The target is a GntR family transcriptional regulator from a Bacillota bacterium, possibly just one domain of it.

Target sequence: MDIVLSSKSPLPIYKQIEECIKSDILSRKLKGDEPLPSIRQLASSLKISVITIKNAYEELEKDGFIYSCPGKGFYVCFFTEAQLRLYKKAIVKQTIENQMSYLRPMGISEEEIKDVFKNVK

Starting nanobody (both chains numbered sequentially): QVQLVESGGGLAKPGGSLRLSCVATGTIIRGNILGWYRQAPGKDRELVAEITSSKYLDYADSVKGRFTISRDDAKNAVYLQMSDLKSEDTAVYYCNIQLLRRRPSGQPGGDYWGQGTRVTVSS

Computed backbone of the complex, before any changes:
Amino acid sequence: MDIVLSSKSPLPIYKQIEECIKSDILSRKLKGDEPLPSIRQLASSLKISVITIKNAYEELEKDGFIYSCPGKGFYVCFFTEAQLRLYKKAIVKQTIENQMSYLRPMGISEEEIKDVFKNVK
Amino acid sequence: QVQLVESGGGLAKPGGSLRLSCVATGTIIRGNILGWYRQAPGKDRELVAEITSSKYLDYADSVKGRFTISRDDAKNAVYLQMSDLKSEDTAVYYCNIQLLRRRPSGQPGGDYWGQGTRVTVSS
């Protein structure tokens, strides 16, 4: 698991950690039922506060990407291929909907947005 | 023993509304995938809506904008709000839970279904 943090990112550190782990889960770099480092281990490794790692893990657990086992630590959720596709499809839909909600009050039409998407690579 | 109990089905007129409820016992729904499926006479069971965590939703094209899935993890329940009902929505509606596999805790995973609740839309 490789976590790359950037001071140039507009995201808080805990959010950057969350996104790195989420990306590794969705790409299967982290496999289902694989153990994650303890909060203290990861905090020490990244030289970041325990609270920051705890917040990232709590958000990942809340969003259903990791789970905890009492006395054993945190683990990556196991998804079948169909389940993984459901999560990816839903993330795409939510991301697009959020952008549309941001753009629509600016008077940008859905037709203008669709024309831009025809050229997105 | 995992059990799912649907309720809220019945007769509705075109353009009407119904709210389906599904309560799970024998497991917790938090962290698992929940869905509503339907089966019209002579047809295969088809997906209506799915919800993962509280954030991620998917709908069949035929119900988008008319149906809303939601979950209440504290009540161990999942709901389907159906609006602008059409005759084509007539079917038996089934609640589904996909328990995620969690080997370190001994949870094998599984796919569980309710008994179904009938929805009939006719004039």
């Amino acid at each position: 698991m490789d976590i790359v943090l950037s001071s140039k990112s507009p995201l808080p550190i805990y959010k950057q950690i969350e996104e790195c782990i989420k990306s590794d889960i969705l790409s299967r770099k982290l496999k289902g039922d694989e153990p994650l480092p303890s909060i203290r281990q990861l905090a020490s490794s990244l030289k970041i506060s325990v609270i920051t790692i705890k917040n990232a893990y709590e958000e990942l657990e809340k969003d259903g990407f990791i789970y905890s086992c009492p006395g054993k630590g945190f683990y990556v959720c196991f998804f079948t291929e169909a389940q993984l596709r459901l999560y990816k499809k839903a993330i795409v839909k939510q991301t697009i909907e959020n952008q549309m909600s941001y753009l629509r009050p600016m008077g940008i039409s859905e037709e203008e947005i669709k024309d831009v998407f025809k050229n997105v690579k | 023993q995992v059990q799912l109990v649907e309720s809220g089905g019945g007769l509705a007129k075109p353009g009407g509304s119904l709210r389906l409820s599904c309560v799970a016992t024998g497991t917790i729904i938090r962290g698992n995938i929940l869905g509503w499926y339907r089966q019209a006479p002579g047809k295969d069971r088809e997906l209506v809506a799915e919800i993962t965590s509280s954030k991620y939703l998917d709908y069949a094209d035929s119900v988008k904008g008319r149906f809303t899935i939601s979950r209440d993890d504290a009540k161990n329940a999942v709901y389907l709000q159906m609006s602008d009902l059409k005759s084509e929505d007539t079917a038996v509606y089934y609640c589904n839970i996909q328990l995620l596999r969690r080997r370190p805790s001994g949870q094998p995973g599984g796919d569980y279904w309710g008994q179904g609740t009938r929805v009939t839309v006719s004039s």

All structures and binding effects here come from computation, not from measurement.

## Variant 1: R102N and S105A

We begin in the binder's CDR3 with R102N and S105A, and predicted affinity falls sharply. In the parent sequence, Arg102 lies against target Tyr67, while Ser105 only grazes target Cys69. The variant has no reliable modelled pose, so there are no new contacts to read. Perhaps asparagine is too short to cover the tyrosine ring, but either mutation could be responsible.

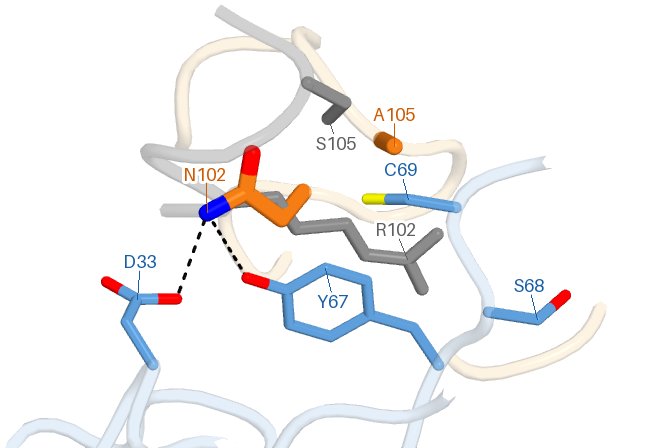
R102N and S105A near target Asp33, Tyr67, Ser68 and Cys69, with old side chains gray, new ones orange and target residues blue. Only one of the repeated predictions is pictured each time, with dashes for its possible hydrogen bonds; a bond that most other predictions lack is treated as absent in the text.

## Variant 2: Y56W and L100V

Y56W in CDR2, with L100V in CDR3, gives a poorer predicted binder. Tyr56 rests against target Phe65, Tyr87, Ala90 and Ile91; tryptophan keeps only Ala90 and adds Lys93. Val100 retains leucine's contacts with target Cys77 and Phe79. The pose shifts, and binder Lys55 loses its salt bridge to target Asp63. The larger ring may fit badly, though it is not tested alone.

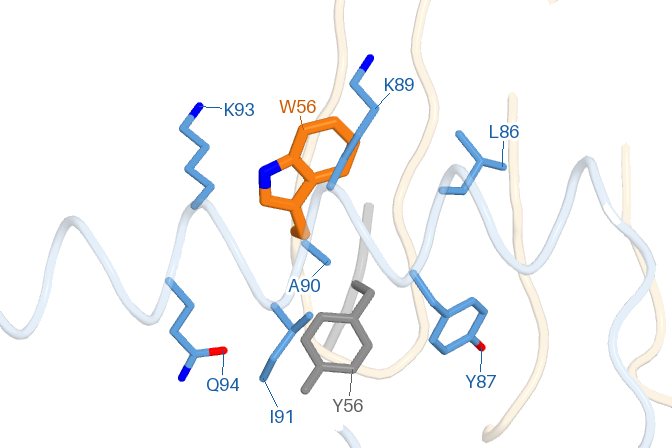
Y56W among target Tyr87, Ala90, Ile91 and Lys93.

## Variant 3: L57P and P104Y

With L57P in CDR2 and P104Y in CDR3, predicted affinity rises. Leu57 hardly reaches target Ala90, whereas Pro57 makes a backbone hydrogen bond to target Lys93. Tyr104 keeps proline's contacts with target Asp33 and Tyr75, and its backbone hydrogen bond moves from target Lys72 to Tyr67, which binder Arg103 now bonds too. These gains may outweigh losing the bridge from binder Lys55 to target Asp63. Both mutations enter the parent sequence.

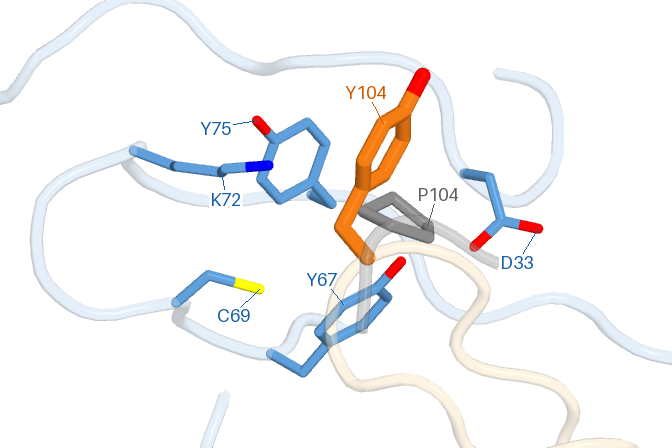
P104Y with target Asp33, Tyr67, Lys72 and Tyr75.

## Variant 4: S105T

S105T, in CDR3, leaves predicted affinity essentially unchanged. Serine and threonine both touch target Tyr67, and binder Tyr104 picks up a contact with target Cys69. The extra methyl group seems to fit without adding much, so we keep serine.

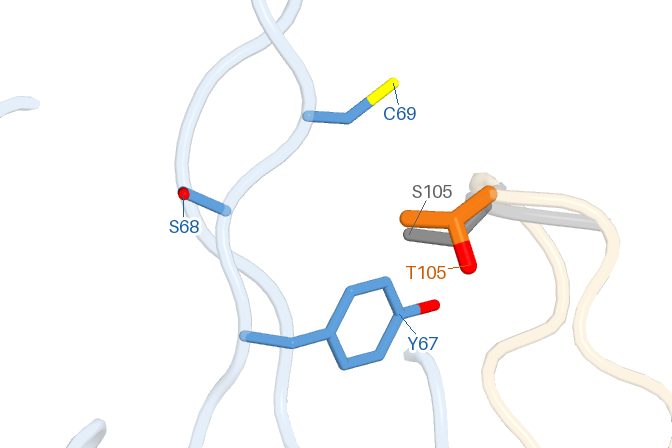
S105T beside target Tyr67, Ser68 and Cys69.

## Variant 5: I33L

For I33L, in CDR1, the predicted effect is negative. Both isomers contact Gln83, Leu86 and Tyr87 on a target helix, and binder Ser53 even gains hydrogen bonds to target Tyr87 and the Asp63 backbone. The contacts do not explain the decline. Isoleucine stays.

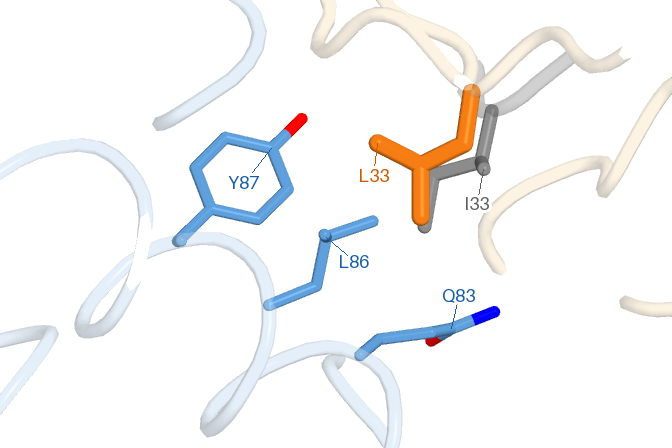
I33L facing target Gln83, Leu86 and Tyr87.

## Variant 6: T52Y and S53H

The CDR2 pair T52Y and S53H is predicted to be severely damaging. Thr52 sits against target Leu86 and Tyr87; tyrosine trades Leu86 for Phe79. His53 stays by target Asp63 and hydrogen-bonds to the Lys62 backbone. Meanwhile, binder Ile33 and Glu50 both lose target Leu86, and Ile33 also loses Tyr87. Two added rings may crowd their neighbours off the helix.

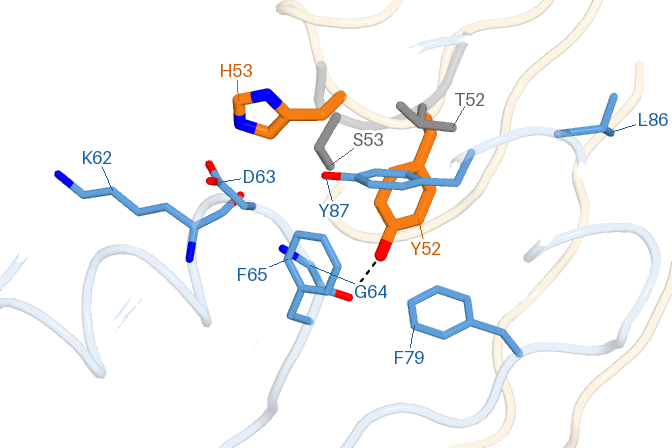
T52Y and S53H with target Lys62, Asp63, Phe79, Leu86 and Tyr87.

## Variant 7: Y56F

Y56F, in CDR2, is predicted to be tolerated, with no real gain. In the current pose, Tyr56 lies along target Lys93, Gln94 and Glu97. Phenylalanine keeps these contacts and adds Ala90, suggesting that the hydroxyl contributes little in this arrangement. The parent sequence retains tyrosine.

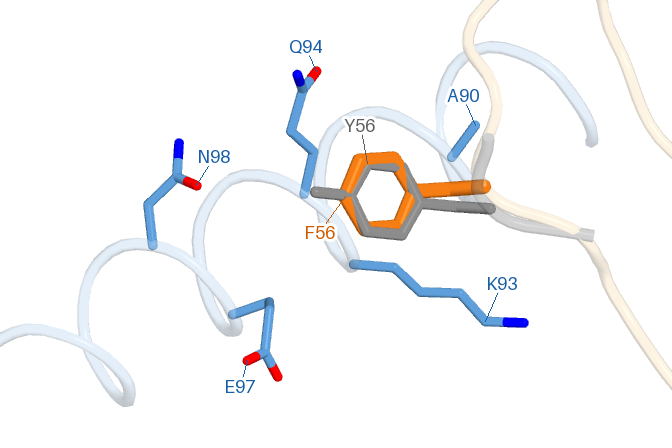
Y56F alongside target Ala90, Lys93, Gln94 and Glu97.

## Variant 8: G31V and R101W

Combining G31V in CDR1 with R101W in CDR3 makes a much poorer predicted binder. Gly31 brushes target Gly64 and Tyr87, and Arg101 forms a salt bridge with target Asp33 while leaning on Phe78. Neither replacement holds a consistent contact. Valine may restrict a backbone that needs glycine's freedom, or tryptophan may not fit; we cannot separate the two.

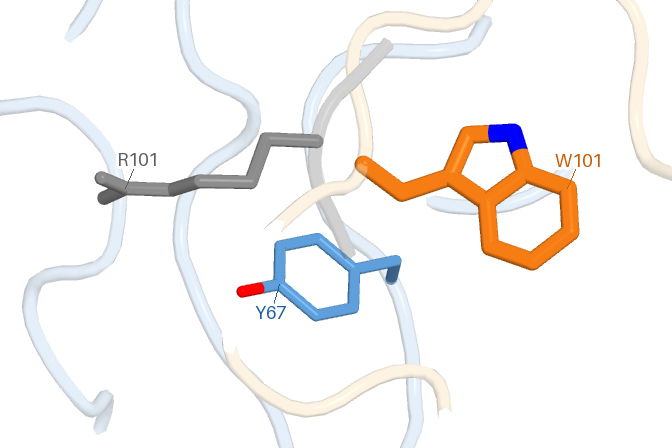
R101W near target Tyr67, with the old binder laid onto the new pose.

## Variant 9: R101K and R102K

R101K and R102K, both in CDR3, are about neutral by the score. Lys101 still touches target Phe78 but drops the salt bridge to Asp33, and Lys102 takes over arginine's contact with target Tyr67. That bridge therefore looks dispensable, at least while both side chains remain long and positive. The arginines stay.

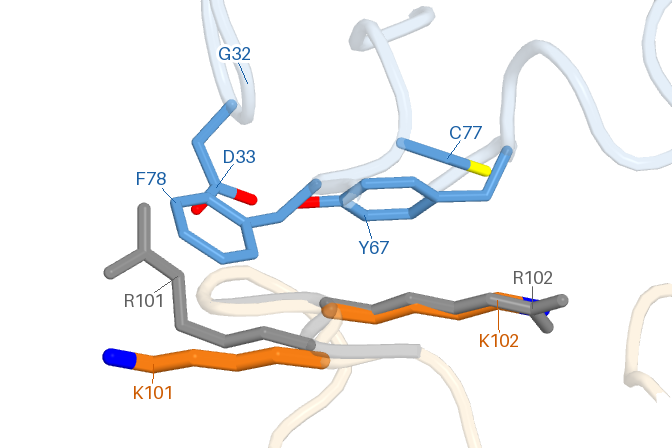
R101K and R102K with target Asp33, Tyr67 and Phe78.

## Variant 10: L100S

L100S, in CDR3, is predicted to be advantageous. Leucine touches target Phe79 and Gln83, whereas serine hydrogen-bonds to the backbone of target Phe78. Binder Ser53 also gains bonds to target Tyr87 and the Asp63 backbone. An exposed stretch of backbone offers polar partners, which may suit a small hydroxyl better than a hydrocarbon. We carry Ser100 forward.

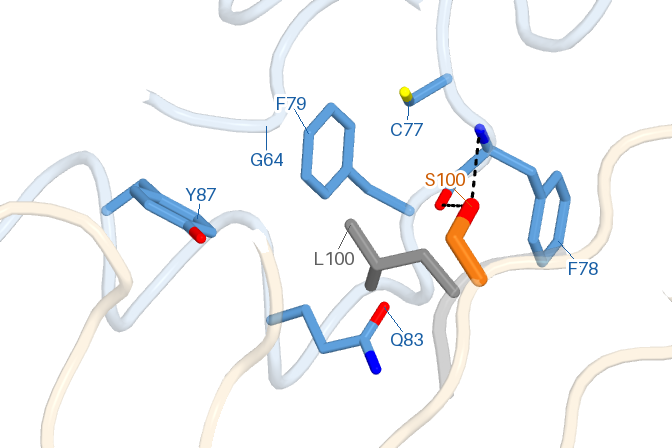
L100S near target Phe78, Phe79 and Gln83.

## Variant 11: T52K and Y104L

With T52K in CDR2 and Y104L in CDR3, predicted affinity falls a long way. Lys52 keeps target Tyr87 but exchanges Leu86 for Ala90. Leu104 stays with target Tyr67 and Tyr75, yet loses the Asp33 contact and a backbone bond to Lys72. Binder Gln98 and Ser100 lose their hydrogen bonds too, although nearby backbone bonds form. A charge beside a hydrophobic patch and the missing ring are both plausible costs.

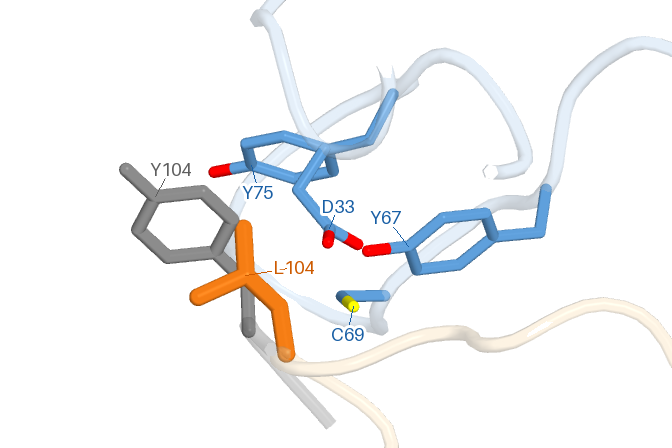
Y104L with target Asp33, Tyr67, Cys69 and Tyr75.

## Variant 12: I33V and D58G

The variant carrying I33V in CDR1 and D58G in CDR2 is inferior by the score. Of target Gln83, Leu86 and Tyr87, the shorter valine reaches only Tyr87. Glycine gives up Asp58's salt bridge to target Lys89 and its contact with Leu86. Both mutations thin the coverage of the same helix, which probably accounts for the loss.

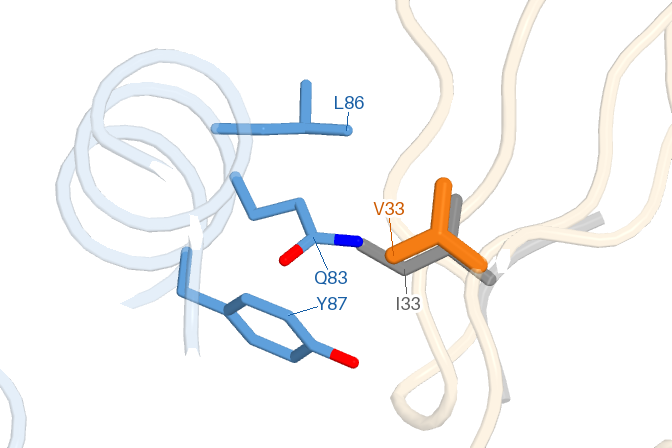
I33V opposite target Gln83, Leu86 and Tyr87.

## Variant 13: I33L and T52I

I33L in CDR1, now with T52I in CDR2, yields a better predicted binder. The pose shifts: Leu33 leaves target Leu86 and Tyr87 to sit against Ala82 and Gln83, while Ile52 keeps threonine's Leu86 and Tyr87 contacts and adds Asp63 and Gln83. Binder Glu50 gains a salt bridge to target Arg85, and binder Ser53 swaps its earlier hydrogen bonds for one to the target Asp63 side chain.

Recall that I33L alone was unfavorable in an earlier parent sequence. Isoleucine at 52 may cover the hydrophobic surface and free leucine to move, but T52I is never tested by itself. Both mutations are kept.

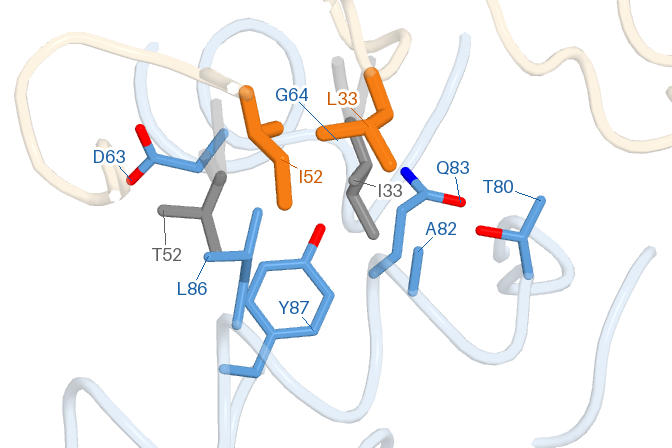
I33L and T52I with target Asp63, Ala82, Gln83, Leu86 and Tyr87.

## Variant 14: R30L

The predicted effect of R30L, in CDR1, is negligible. Arginine only skims target Glu61 and Lys62, and leucine settles against both. Closer contact with this charged surface apparently earns little, so Arg30 remains.

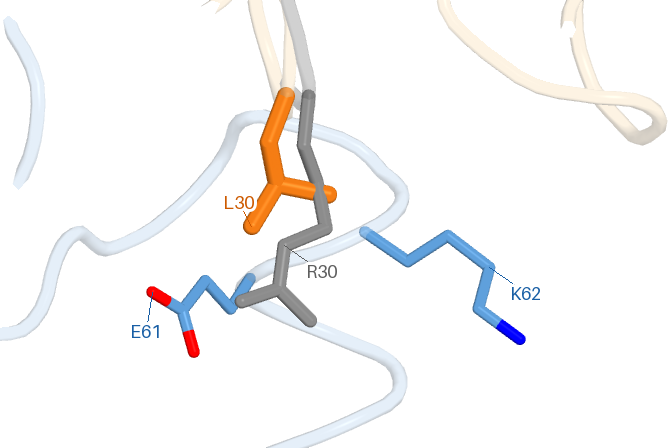
R30L beside target Glu61 and Lys62.

## Variant 15: S53E and D58Q

For S53E and D58Q, both in CDR2, the predicted effect is strongly negative. Glu53 still touches target Lys62 and Asp63, but replaces serine's hydrogen bond with a likely repulsion between acids. Neutral Gln58 keeps target Leu86 and reaches Lys93, losing the salt bridge to Lys89. Binder Lys55 also loses a bridge to target Glu18. Either mutation could spoil the charge matching.

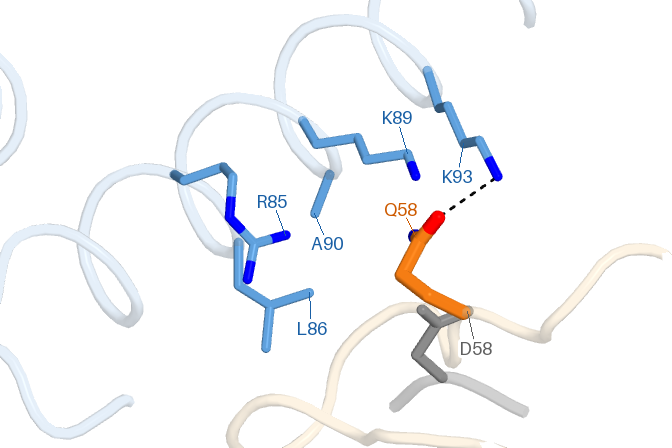
D58Q with target Leu86, Lys89 and Lys93.

## Variant 16: L33Y

L33Y, in CDR1, is far inferior by the score. Tyrosine abandons target Ala82 and Gln83 for Leu86. Binder Glu50 loses both target Leu86 and its bridge to Arg85, and binder Ile52 loses target Asp63. A new bridge from binder Asp58 to target Lys93 does not compensate. The ring seems too bulky for this spot.

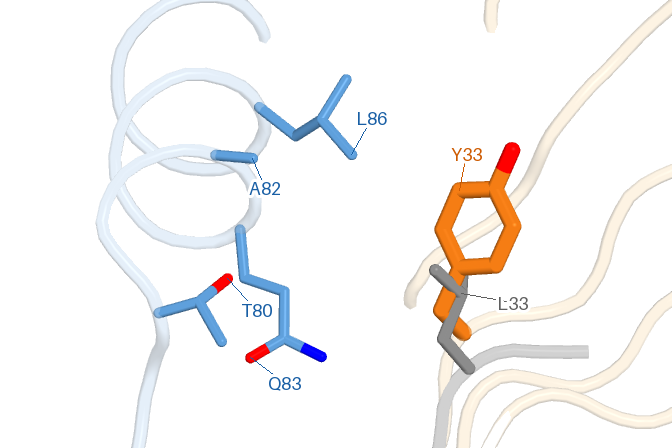
L33Y near target Thr80, Ala82, Gln83 and Leu86.

## Variant 17: R30S and S100P

When R30S in CDR1 accompanies S100P in CDR3, predicted affinity falls steeply. Ser30, like arginine, makes only glancing contact. Pro100 touches target Cys77 and Phe79 but has no donor to replace serine's bond to the Phe78 backbone. The pose shifts, and binder Ser53 now bonds to target Asp63's backbone instead of its side chain. Proline is the likelier cause, though it is not isolated.

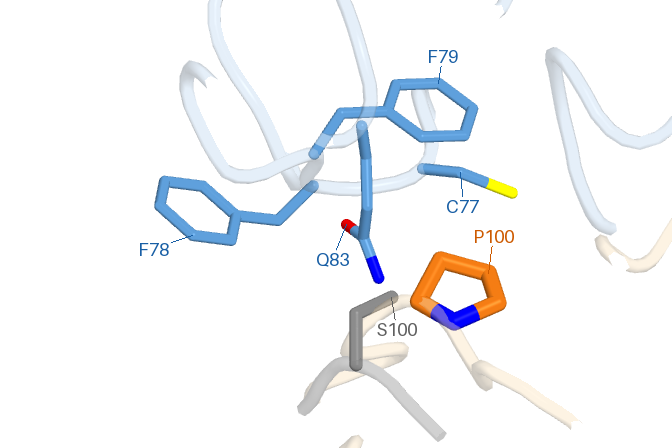
S100P with target Cys77, Phe78, Phe79 and Gln83.

## Variant 18: Q98E

Q98E, in CDR3, is predicted to be highly damaging. Gln98 hydrogen-bonds to target Thr80, whereas glutamate merely touches it. The two have nearly the same shape, so the cost probably comes from losing the amide donor and bringing an unpaired charge into the interface.

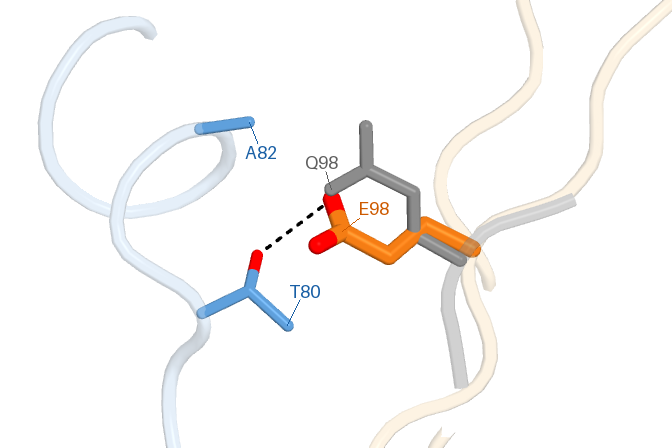
Q98E beside target Thr80 and Ala82.

## What this target wants

The best design is variant 13, carrying I33L, T52I, L57P, L100S and P104Y. It is a far better predicted binder than the start, with a confidently modelled interface.

Final sequence: QVQLVESGGGLAKPGGSLRLSCVATGTIIRGNLLGWYRQAPGKDRELVAEIISSKYPDYADSVKGRFTISRDDAKNAVYLQMSDLKSEDTAVYYCNIQLSRRRYSGQPGGDYWGQGTRVTVSS

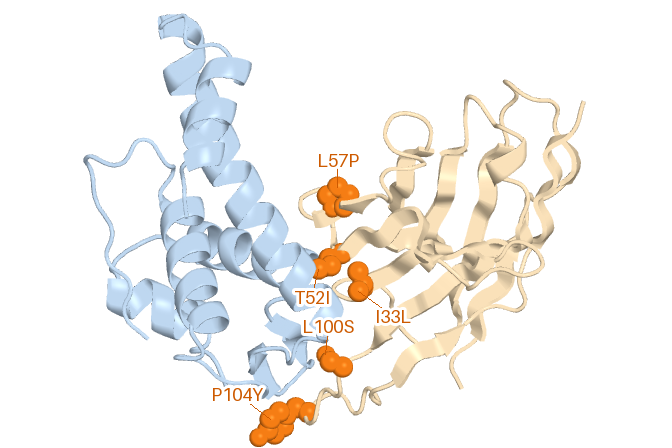
The final complex, target pale blue and binder pale orange, with side chains that differ from the start as orange spheres.

Against the target helix bearing Ala82, Gln83, Leu86 and Tyr87, the predictions favor medium aliphatic side chains, with binder Leu33 and Ile52 as a pair. Matched charges surround them: binder Glu50 with target Arg85, Asp58 with target Lys89, and Lys55 with target Glu18, Glu59 and Asp63. Small, polar binder Ser53 also bonds to that aspartate. Binder Tyr56 covers target Phe65, Tyr87 and Ala90 and hydrogen-bonds to Lys22.

In CDR3, the predictions favor neutral hydrogen-bond donors, Gln98 for target Thr80 and Ser100 for the target Phe78 backbone. They also favor a long, positive residue at binder 102 against target Tyr67, and tyrosine at 104, which arrived with Pro57, against target Asp33, Tyr67 and Tyr75. Binder positions 30 and 105 accept modest changes.

The clearest things to avoid are tyrosine at binder 33 and an acid at 98. On the weaker evidence of paired mutations, the predictions also disfavor a ring or charge at 52, a ring or acid at 53, tryptophan at 56 or 101, removing the acid at 58, and proline at 100.